# Mutating a minibinder against a Bathyarchaeota phosphoribosyltransferase domain-containing protein

Target, from unclassified Candidatus Bathyarchaeota: MSIGEKPIGWRQLHRLIGELADGIRASNFKPDIIIGLGRRGWVFARLLSDHLGVSDLITLHASIPIDVGRISLELRNRRILIAFDVEEAADALGDAIQNLRDYGASEIRTATLLLPRSSKIAVDYHHSLGEEVIYPWELHRRRGA

Starting binder: SAKEELKKLFEKVNKEFPKEVDMNPSFAANLVLALAPAVGSEEELKATIRSILKEYGVPSEYVEEIVEEVISIVKSN

Predicted starting complex, target first:
Amino acid sequence: MSIGEKPIGWRQLHRLIGELADGIRASNFKPDIIIGLGRRGWVFARLLSDHLGVSDLITLHASIPIDVGRISLELRNRRILIAFDVEEAADALGDAIQNLRDYGASEIRTATLLLPRSSKIAVDYHHSLGEEVIYPWELHRRRGA
Amino acid sequence: SAKEELKKLFEKVNKEFPKEVDMNPSFAANLVLALAPAVGSEEELKATIRSILKEYGVPSEYVEEIVEEVISIVKSN
Repeated sequence: MSIGEKPIGWRQLHRLIGELADGIRASNFKPDIIIGLGRRGWVFARLLSDHLGVSDLITLHASIPIDVGRISLELRNRRILIAFDVEEAADALGDAIQNLRDYGASEIRTATLLLPRSSKIAVDYHHSLGEEVIYPWELHRRRGA
Repeated sequence: SAKEELKKLFEKVNKEFPKEVDMNPSFAANLVLALAPAVGSEEELKATIRSILKEYGVPSEYVEEIVEEVISIVKSN
């Protein structure tokens, strides 16, 4: 067949988010806070929050240096899920984890919706797919089709 | 809350078009709330909402009215 792009529809997004949440629940990890790292990460974090029953949602820019000091929630002894996208935020993920540890988080786990097979980043929760993905809210990327 | 208002709106859409539309109202409400700060403009948000409504089968002549209702709820917080 043809091209490397893999468009995701809204119904598929709903299913993939639900399956990701099921995996998190099956591991018995119960986060107190979900952090969305970057724009895609924020969308994932918001969508996961309902499935996981977590209301404490925070967004951080996916840029170094990560500024956790502006977070108004107490992080000490909290269990944190970081939702992110590899293309968007892989470079900032390590800094985010380190800063959250420095602020006393007791456990930090990571989730991405789709992990490219070429990626060497360790992620606790993910689906695996090929390299290129177009999300249904990324309308500018869909115009070339 | 904005979520409850959006959920009720999408429940009404499902009821109005029961043969055409099968949206999950809670998921759709969360999606709008996630996208409102994530996209760069109100026009981009409207275009995204149109895309959602069309994929779920809302008849084209009703799409713009529902988009405006969604935007009104989002702006009212």

All structures here are computed, so every effect on binding is a prediction rather than a measurement.

## The contacts around target Trp10 and His14

Ser51, in binder helix 3, hydrogen-bonds to target Trp10. What does p.Ser51Tyr do?

Prediction: Affinity is far lower than for the starting design, which remains the current lead. The mutant has no reliable modeled pose. Tyrosine may be too large to preserve serine's short polar contact.

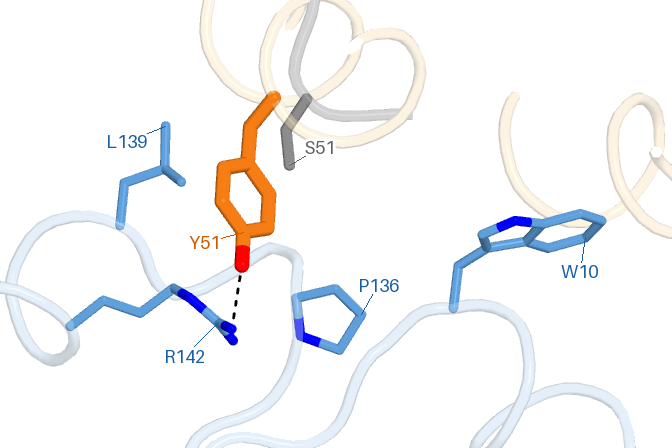
Binder p.Ser51Tyr near target Trp10 and Pro136, with the old side chain gray, the new one orange and target residues blue. Throughout, dashed lines are the polar contacts of just the one model drawn; the text counts only contacts that most of the models share.

Phe27, in binder helix 2, rests against target Leu13, His14 and Leu47. How does p.Phe27His fare?

Prediction: The calculation disfavors it. Histidine packs against and hydrogen-bonds to His14 but loses both leucines, and binder Ala34 loses its backbone hydrogen bond to target Trp42. A polar ring probably suits this greasy patch poorly.

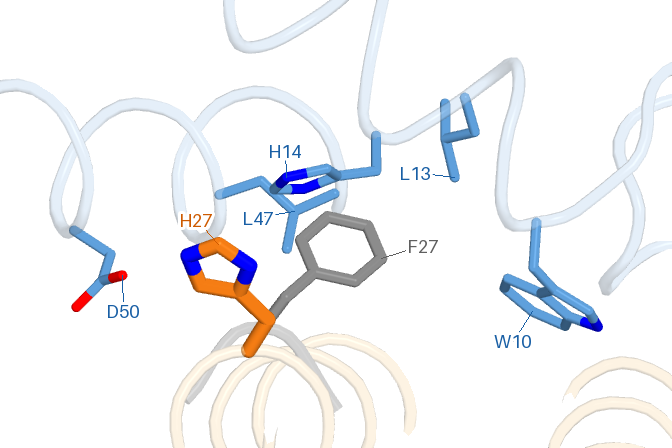
Binder p.Phe27His among target Leu13, His14 and Leu47.

Glu55, in binder helix 3, lies against target Gly9 and Trp10 and hydrogen-bonds to the backbone of Trp10 and Arg11. What follows from p.Glu55Lys?

Prediction: Affinity is much lower, and the binder's placement is uncertain. Glutamate likely caps exposed backbone NH groups at the start of a target helix, which positively charged lysine cannot do.

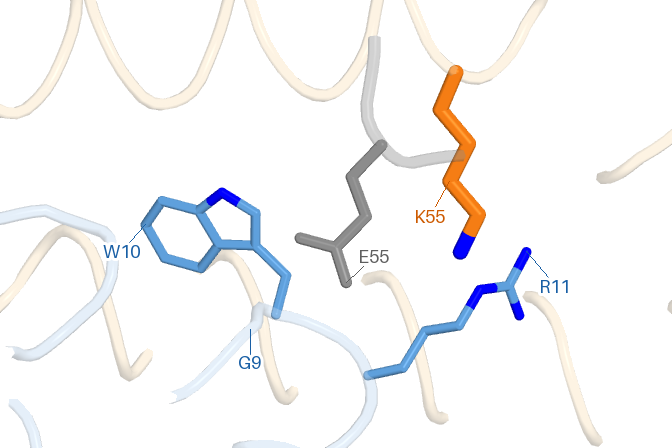
Binder p.Glu55Lys, overlaid on the lead's pose, near target Gly9, Trp10 and Arg11.

What if p.Phe27Asn and p.Glu55Met replace both the binder's ring beside target Leu13, His14 and Leu47 and its acid beside target Trp10 and Arg11?

Prediction: The pair is strongly disfavored, with no dependable pose. Losing either the hydrophobic ring or the carboxylate could be responsible.

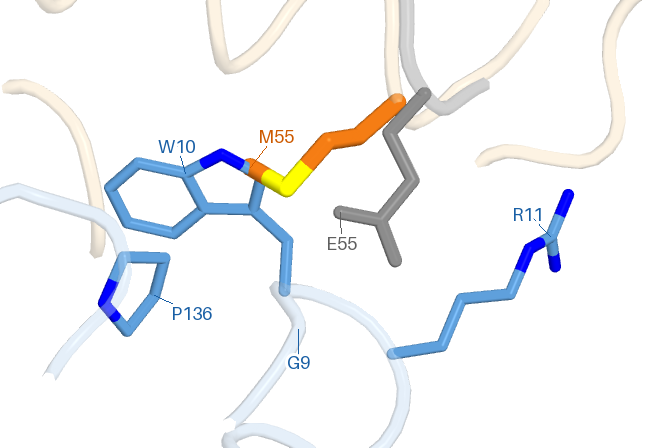
Binder p.Glu55Met, overlaid on the lead's pose, near target Gly9, Trp10 and Arg11.

Leu31, in binder helix 2, touches target Trp10 and Leu47. How does p.Leu31Ile fare alongside p.Glu55Arg, at the residue bonded to the target backbone?

Prediction: Affinity is again far lower, and no convincing complex emerges. Arginine plausibly shares lysine's problem, so the effect of isoleucine remains unknown.

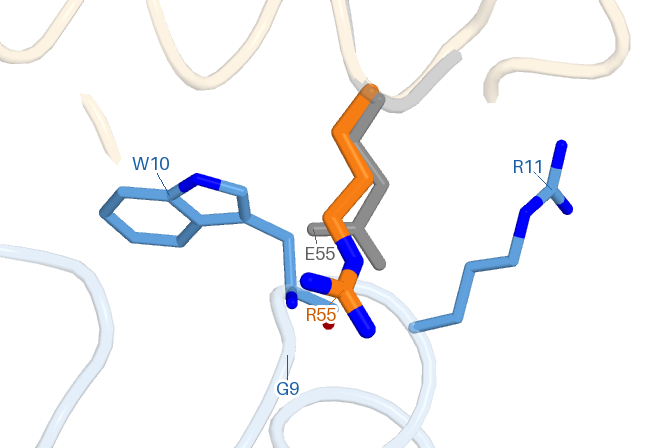
Binder p.Glu55Arg, overlaid on the lead's pose, near target Gly9, Trp10 and Arg11.

Thr48, in binder helix 3, contacts target Trp10 and Trp137. What comes of p.Thr48Ala?

Prediction: Affinity is higher, and this mutant becomes the current lead. Alanine retains only the Trp10 contact, and binder Ala34 loses its backbone bond to target Trp42. These contacts do not explain the gain; perhaps alanine stabilizes the helix or eases crowding.

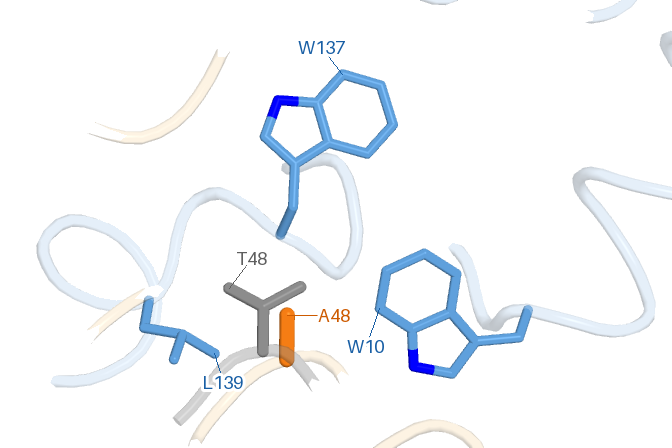
Binder p.Thr48Ala beside target Trp10, Trp137 and Leu139.

## Helix 2 and its flanking loops

In the current lead, Asn30 of binder helix 2 lies against target Asp50. What does p.Asn30Asp change?

Prediction: Affinity is about the same, so the mutation is not kept. Aspartate forms a salt bridge with target Arg46 but sits near the like-charged Asp50. Attraction and repulsion may cancel.

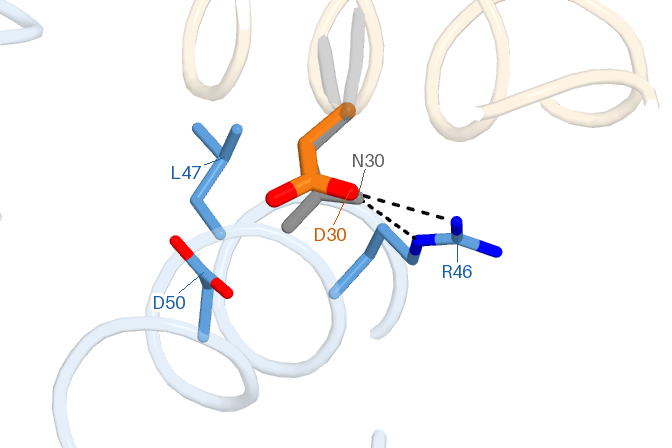
Binder p.Asn30Asp near target Arg46 and Asp50.

Along binder helix 2, Leu31 meets target Trp10 and Leu47, while Ala34 meets target Val43 and Arg46. How do p.Leu31Met and p.Ala34Met perform together?

Prediction: They are heavily disfavored by the calculation. Yet Met31 adds target Leu13, Val43 and Trp137, Met34 adds target Trp42, and binder Phe27 reaches target Trp10. The extra contacts leave the decline unexplained, though either methionine might overfill a snug interface.

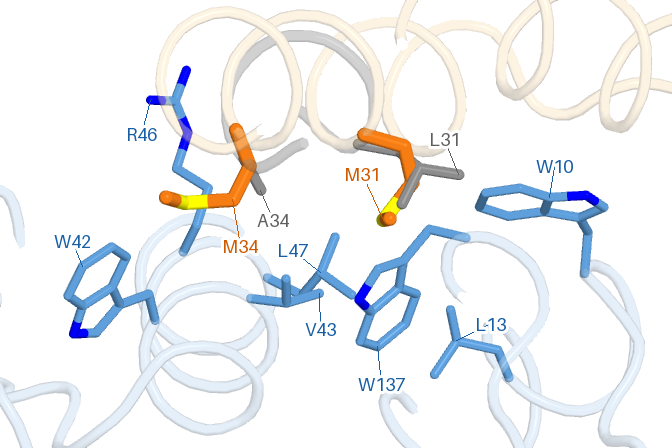
Binder p.Leu31Met and p.Ala34Met among target Trp10, Trp42, Val43 and Leu47.

Binder loop residue Asn24 touches target His14, and binder Phe27 now touches target His14 and Leu47. What is the effect of p.Asn24Asp with p.Phe27Met?

Prediction: Affinity is essentially unchanged, and the current lead stays. Asp24 has no lasting target contact, while Met27 keeps both partners. Binder Glu55 gains a backbone hydrogen bond with target Arg11, and binder Ala48 leaves target Trp10. Position 27 seems to need hydrophobicity more than a ring.

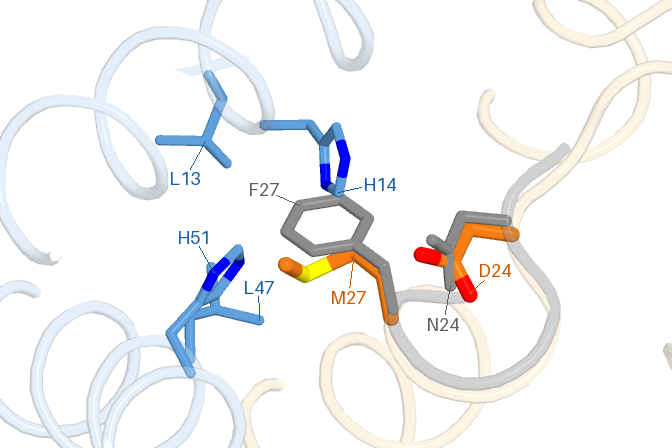
Binder p.Asn24Asp and p.Phe27Met near target Leu13, His14 and Leu47.

Leu33, in binder helix 2, leans on target Arg46; Glu44, in binder helix 3, has no consistent partner. What happens with p.Leu33Trp and p.Glu44Ile?

Prediction: The calculation has no clear preference, and neither is kept. Trp33 contacts target Arg46 and Leu57, with a backbone hydrogen bond involving Arg46, and Ile44 reaches target His140. Helix 2 packs more widely, but binder Lys3 loses its salt bridge to target Asp50, possibly offsetting the gains.

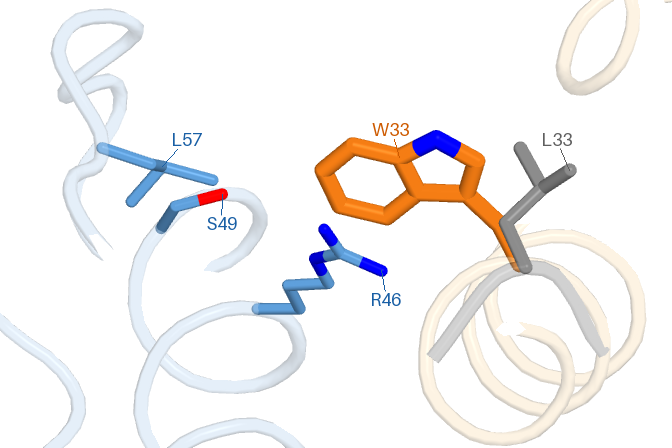
Binder p.Leu33Trp near target Arg46, Ser49 and Leu57.

Binder loop residue Asp22 forms a salt bridge with target Arg11, and binder Asn30 touches target Asp50. What do p.Asp22Phe and p.Asn30Gln bring?

Prediction: Affinity is much lower, with no trustworthy pose. Phenylalanine cannot form the salt bridge, and glutamine may be too long for its site, but their effects cannot be separated.

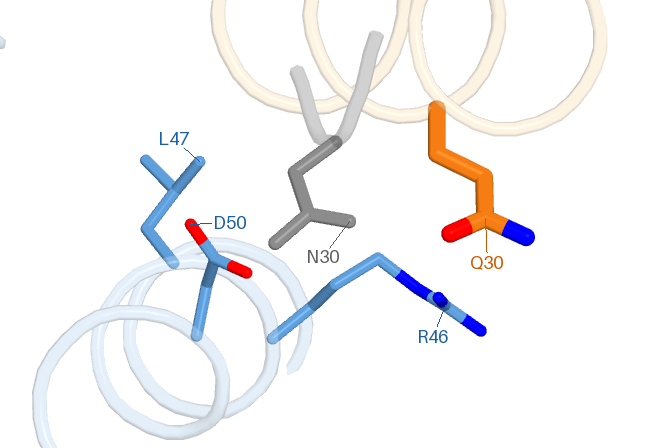
Binder p.Asn30Gln, overlaid on the lead's pose, near target Arg46 and Asp50.

Ala38, at the end of binder helix 2, makes a backbone hydrogen bond with target Arg39. How does p.Ala38Trp compare?

Prediction: It is sharply disfavored. Tryptophan keeps that bond and packs against target Arg39 and Trp42, but the binder shifts, separating its Asn30 from target Asp50 and its Ala48 from target Trp10. The large ring probably fits only by displacing the binder.

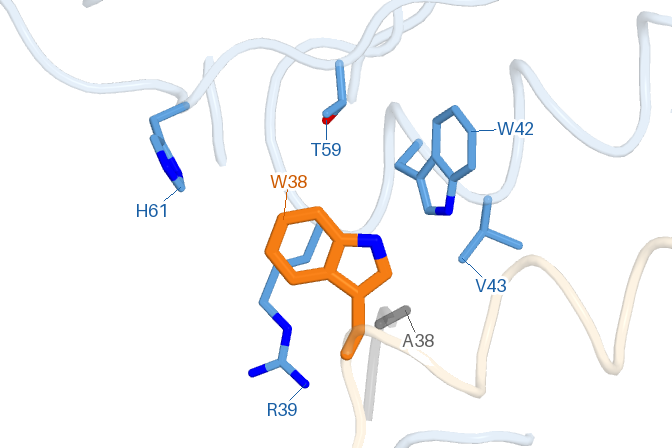
Binder p.Ala38Trp near target Arg39, Trp42 and Val43.

Val39, in the following binder loop, rests on target Trp137. What results from p.Val39Met?

Prediction: Affinity barely changes, and valine stays. Methionine touches the same tryptophan, suggesting that either hydrophobic side chain serves.

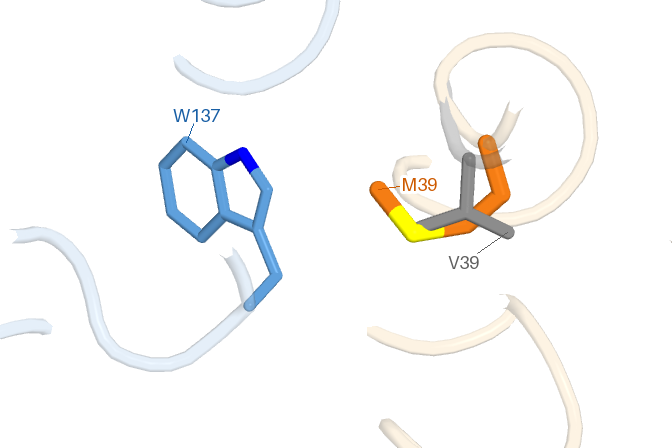
Binder p.Val39Met beside target Trp137.

## The contacts around target Arg11 and Asp50

In binder helix 3, Ile52 packs against target Trp10 and Tyr56 against target Arg11. What is the outcome of p.Ile52Val with p.Tyr56His?

Prediction: Affinity is far lower, and the binding geometry is unresolved. Both replacements are smaller and may cover the target less well, although either alone could account for the loss.

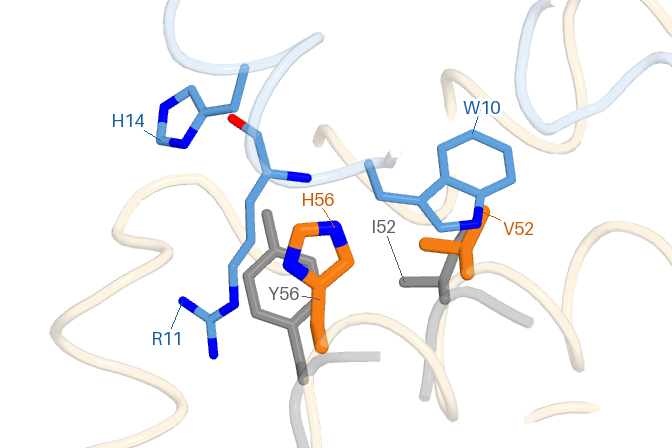
Binder p.Ile52Val and p.Tyr56His, overlaid on the lead's pose, near target Trp10, Arg11 and His14.

In binder helix 2, Ser26 now only grazes target Asp50, and Pro37 just brushes target Trp42. How do p.Ser26Arg and p.Pro37Ile fare?

Prediction: Affinity is much higher, and both mutations join the current lead. Arg26 lies against Asp50, forming a salt bridge and a hydrogen bond to its backbone. Ile37 packs on Trp42, and binder Asn30 gains a hydrogen bond to target Arg46. Charge pairing and hydrophobic contact may both help, but neither mutation is tested alone.

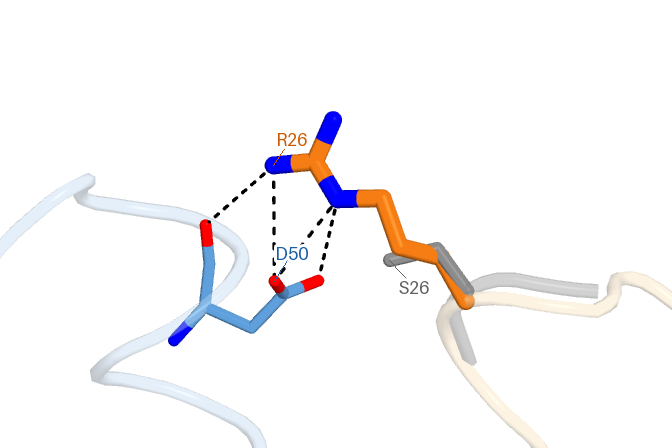
Binder p.Ser26Arg beside target Asp50.

Binder Asn24 touches target His14 from its loop, while Lys54 in binder helix 3 has no regular partner. What do p.Asn24Asp and p.Lys54Arg do?

Prediction: The calculation rates the mutant about level with the current lead, which stands. Asp24 still touches His14 and Arg54 remains unengaged, so the interface probably changes little.

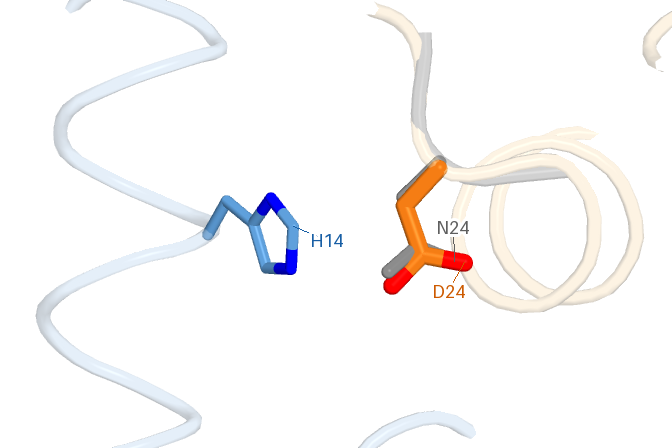
Binder p.Asn24Asp beside target His14.

Binder Glu55 now packs against target Gly9, Trp10 and Arg11, still bonding to the backbone of the latter two. What about p.Glu55Leu?

Prediction: Affinity is far lower, so glutamate stays. Leucine touches target Trp10 and Pro136 but cannot make those hydrogen bonds. Binder Ser51 also loses its bond to Trp10, and binder Tyr56 leaves Arg11. As with the other replacements here, the missing carboxylate is the likely cause.

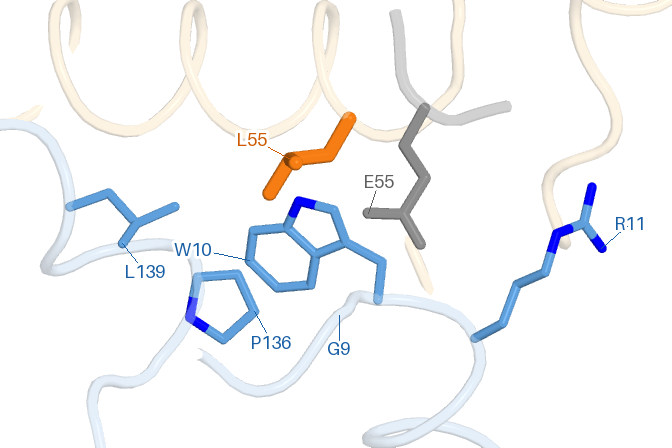
Binder p.Glu55Leu near target Trp10, Arg11 and Pro136.

## The whole interface

The best design carries p.Ser26Arg, p.Pro37Ile and p.Thr48Ala. Its interface is modeled with confidence, and its predicted affinity is far higher than the starting binder's.

Final binder: SAKEELKKLFEKVNKEFPKEVDMNPRFAANLVLALAIAVGSEEELKAAIRSILKEYGVPSEYVEEIVEEVISIVKSN

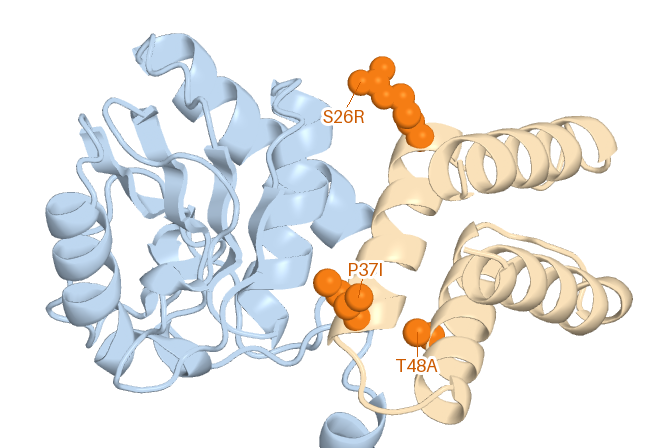
The final complex, with the target pale blue, the binder pale orange and side chains that differ from the start as orange spheres.

The predictions favor a close hydrophobic fit around target Trp10, Leu47 and Trp137, supplied by binder Phe27, Leu31, Leu35, Val39 and Ile52. Methionine appears tolerated at binder positions 27 and 39. Small side chains are preferred at binder Ala38, Ala48 and Ser51, and possibly Ala34.

Among polar contacts, the calculations favor keeping binder Glu55 against the backbone of target Trp10 and Arg11, with binder Asp22 and Tyr56 also meeting Arg11, though evidence for those two comes from paired mutations. They also favor the combination of binder Arg26 at target Asp50 and binder Ile37 at target Trp42.

They disfavor positive or hydrophobic replacements for binder Glu55, polar residues at position 27, large rings at 38 or 51, and paired methionines at 31 and 34. For this target, added contacts alone do not ensure higher predicted affinity.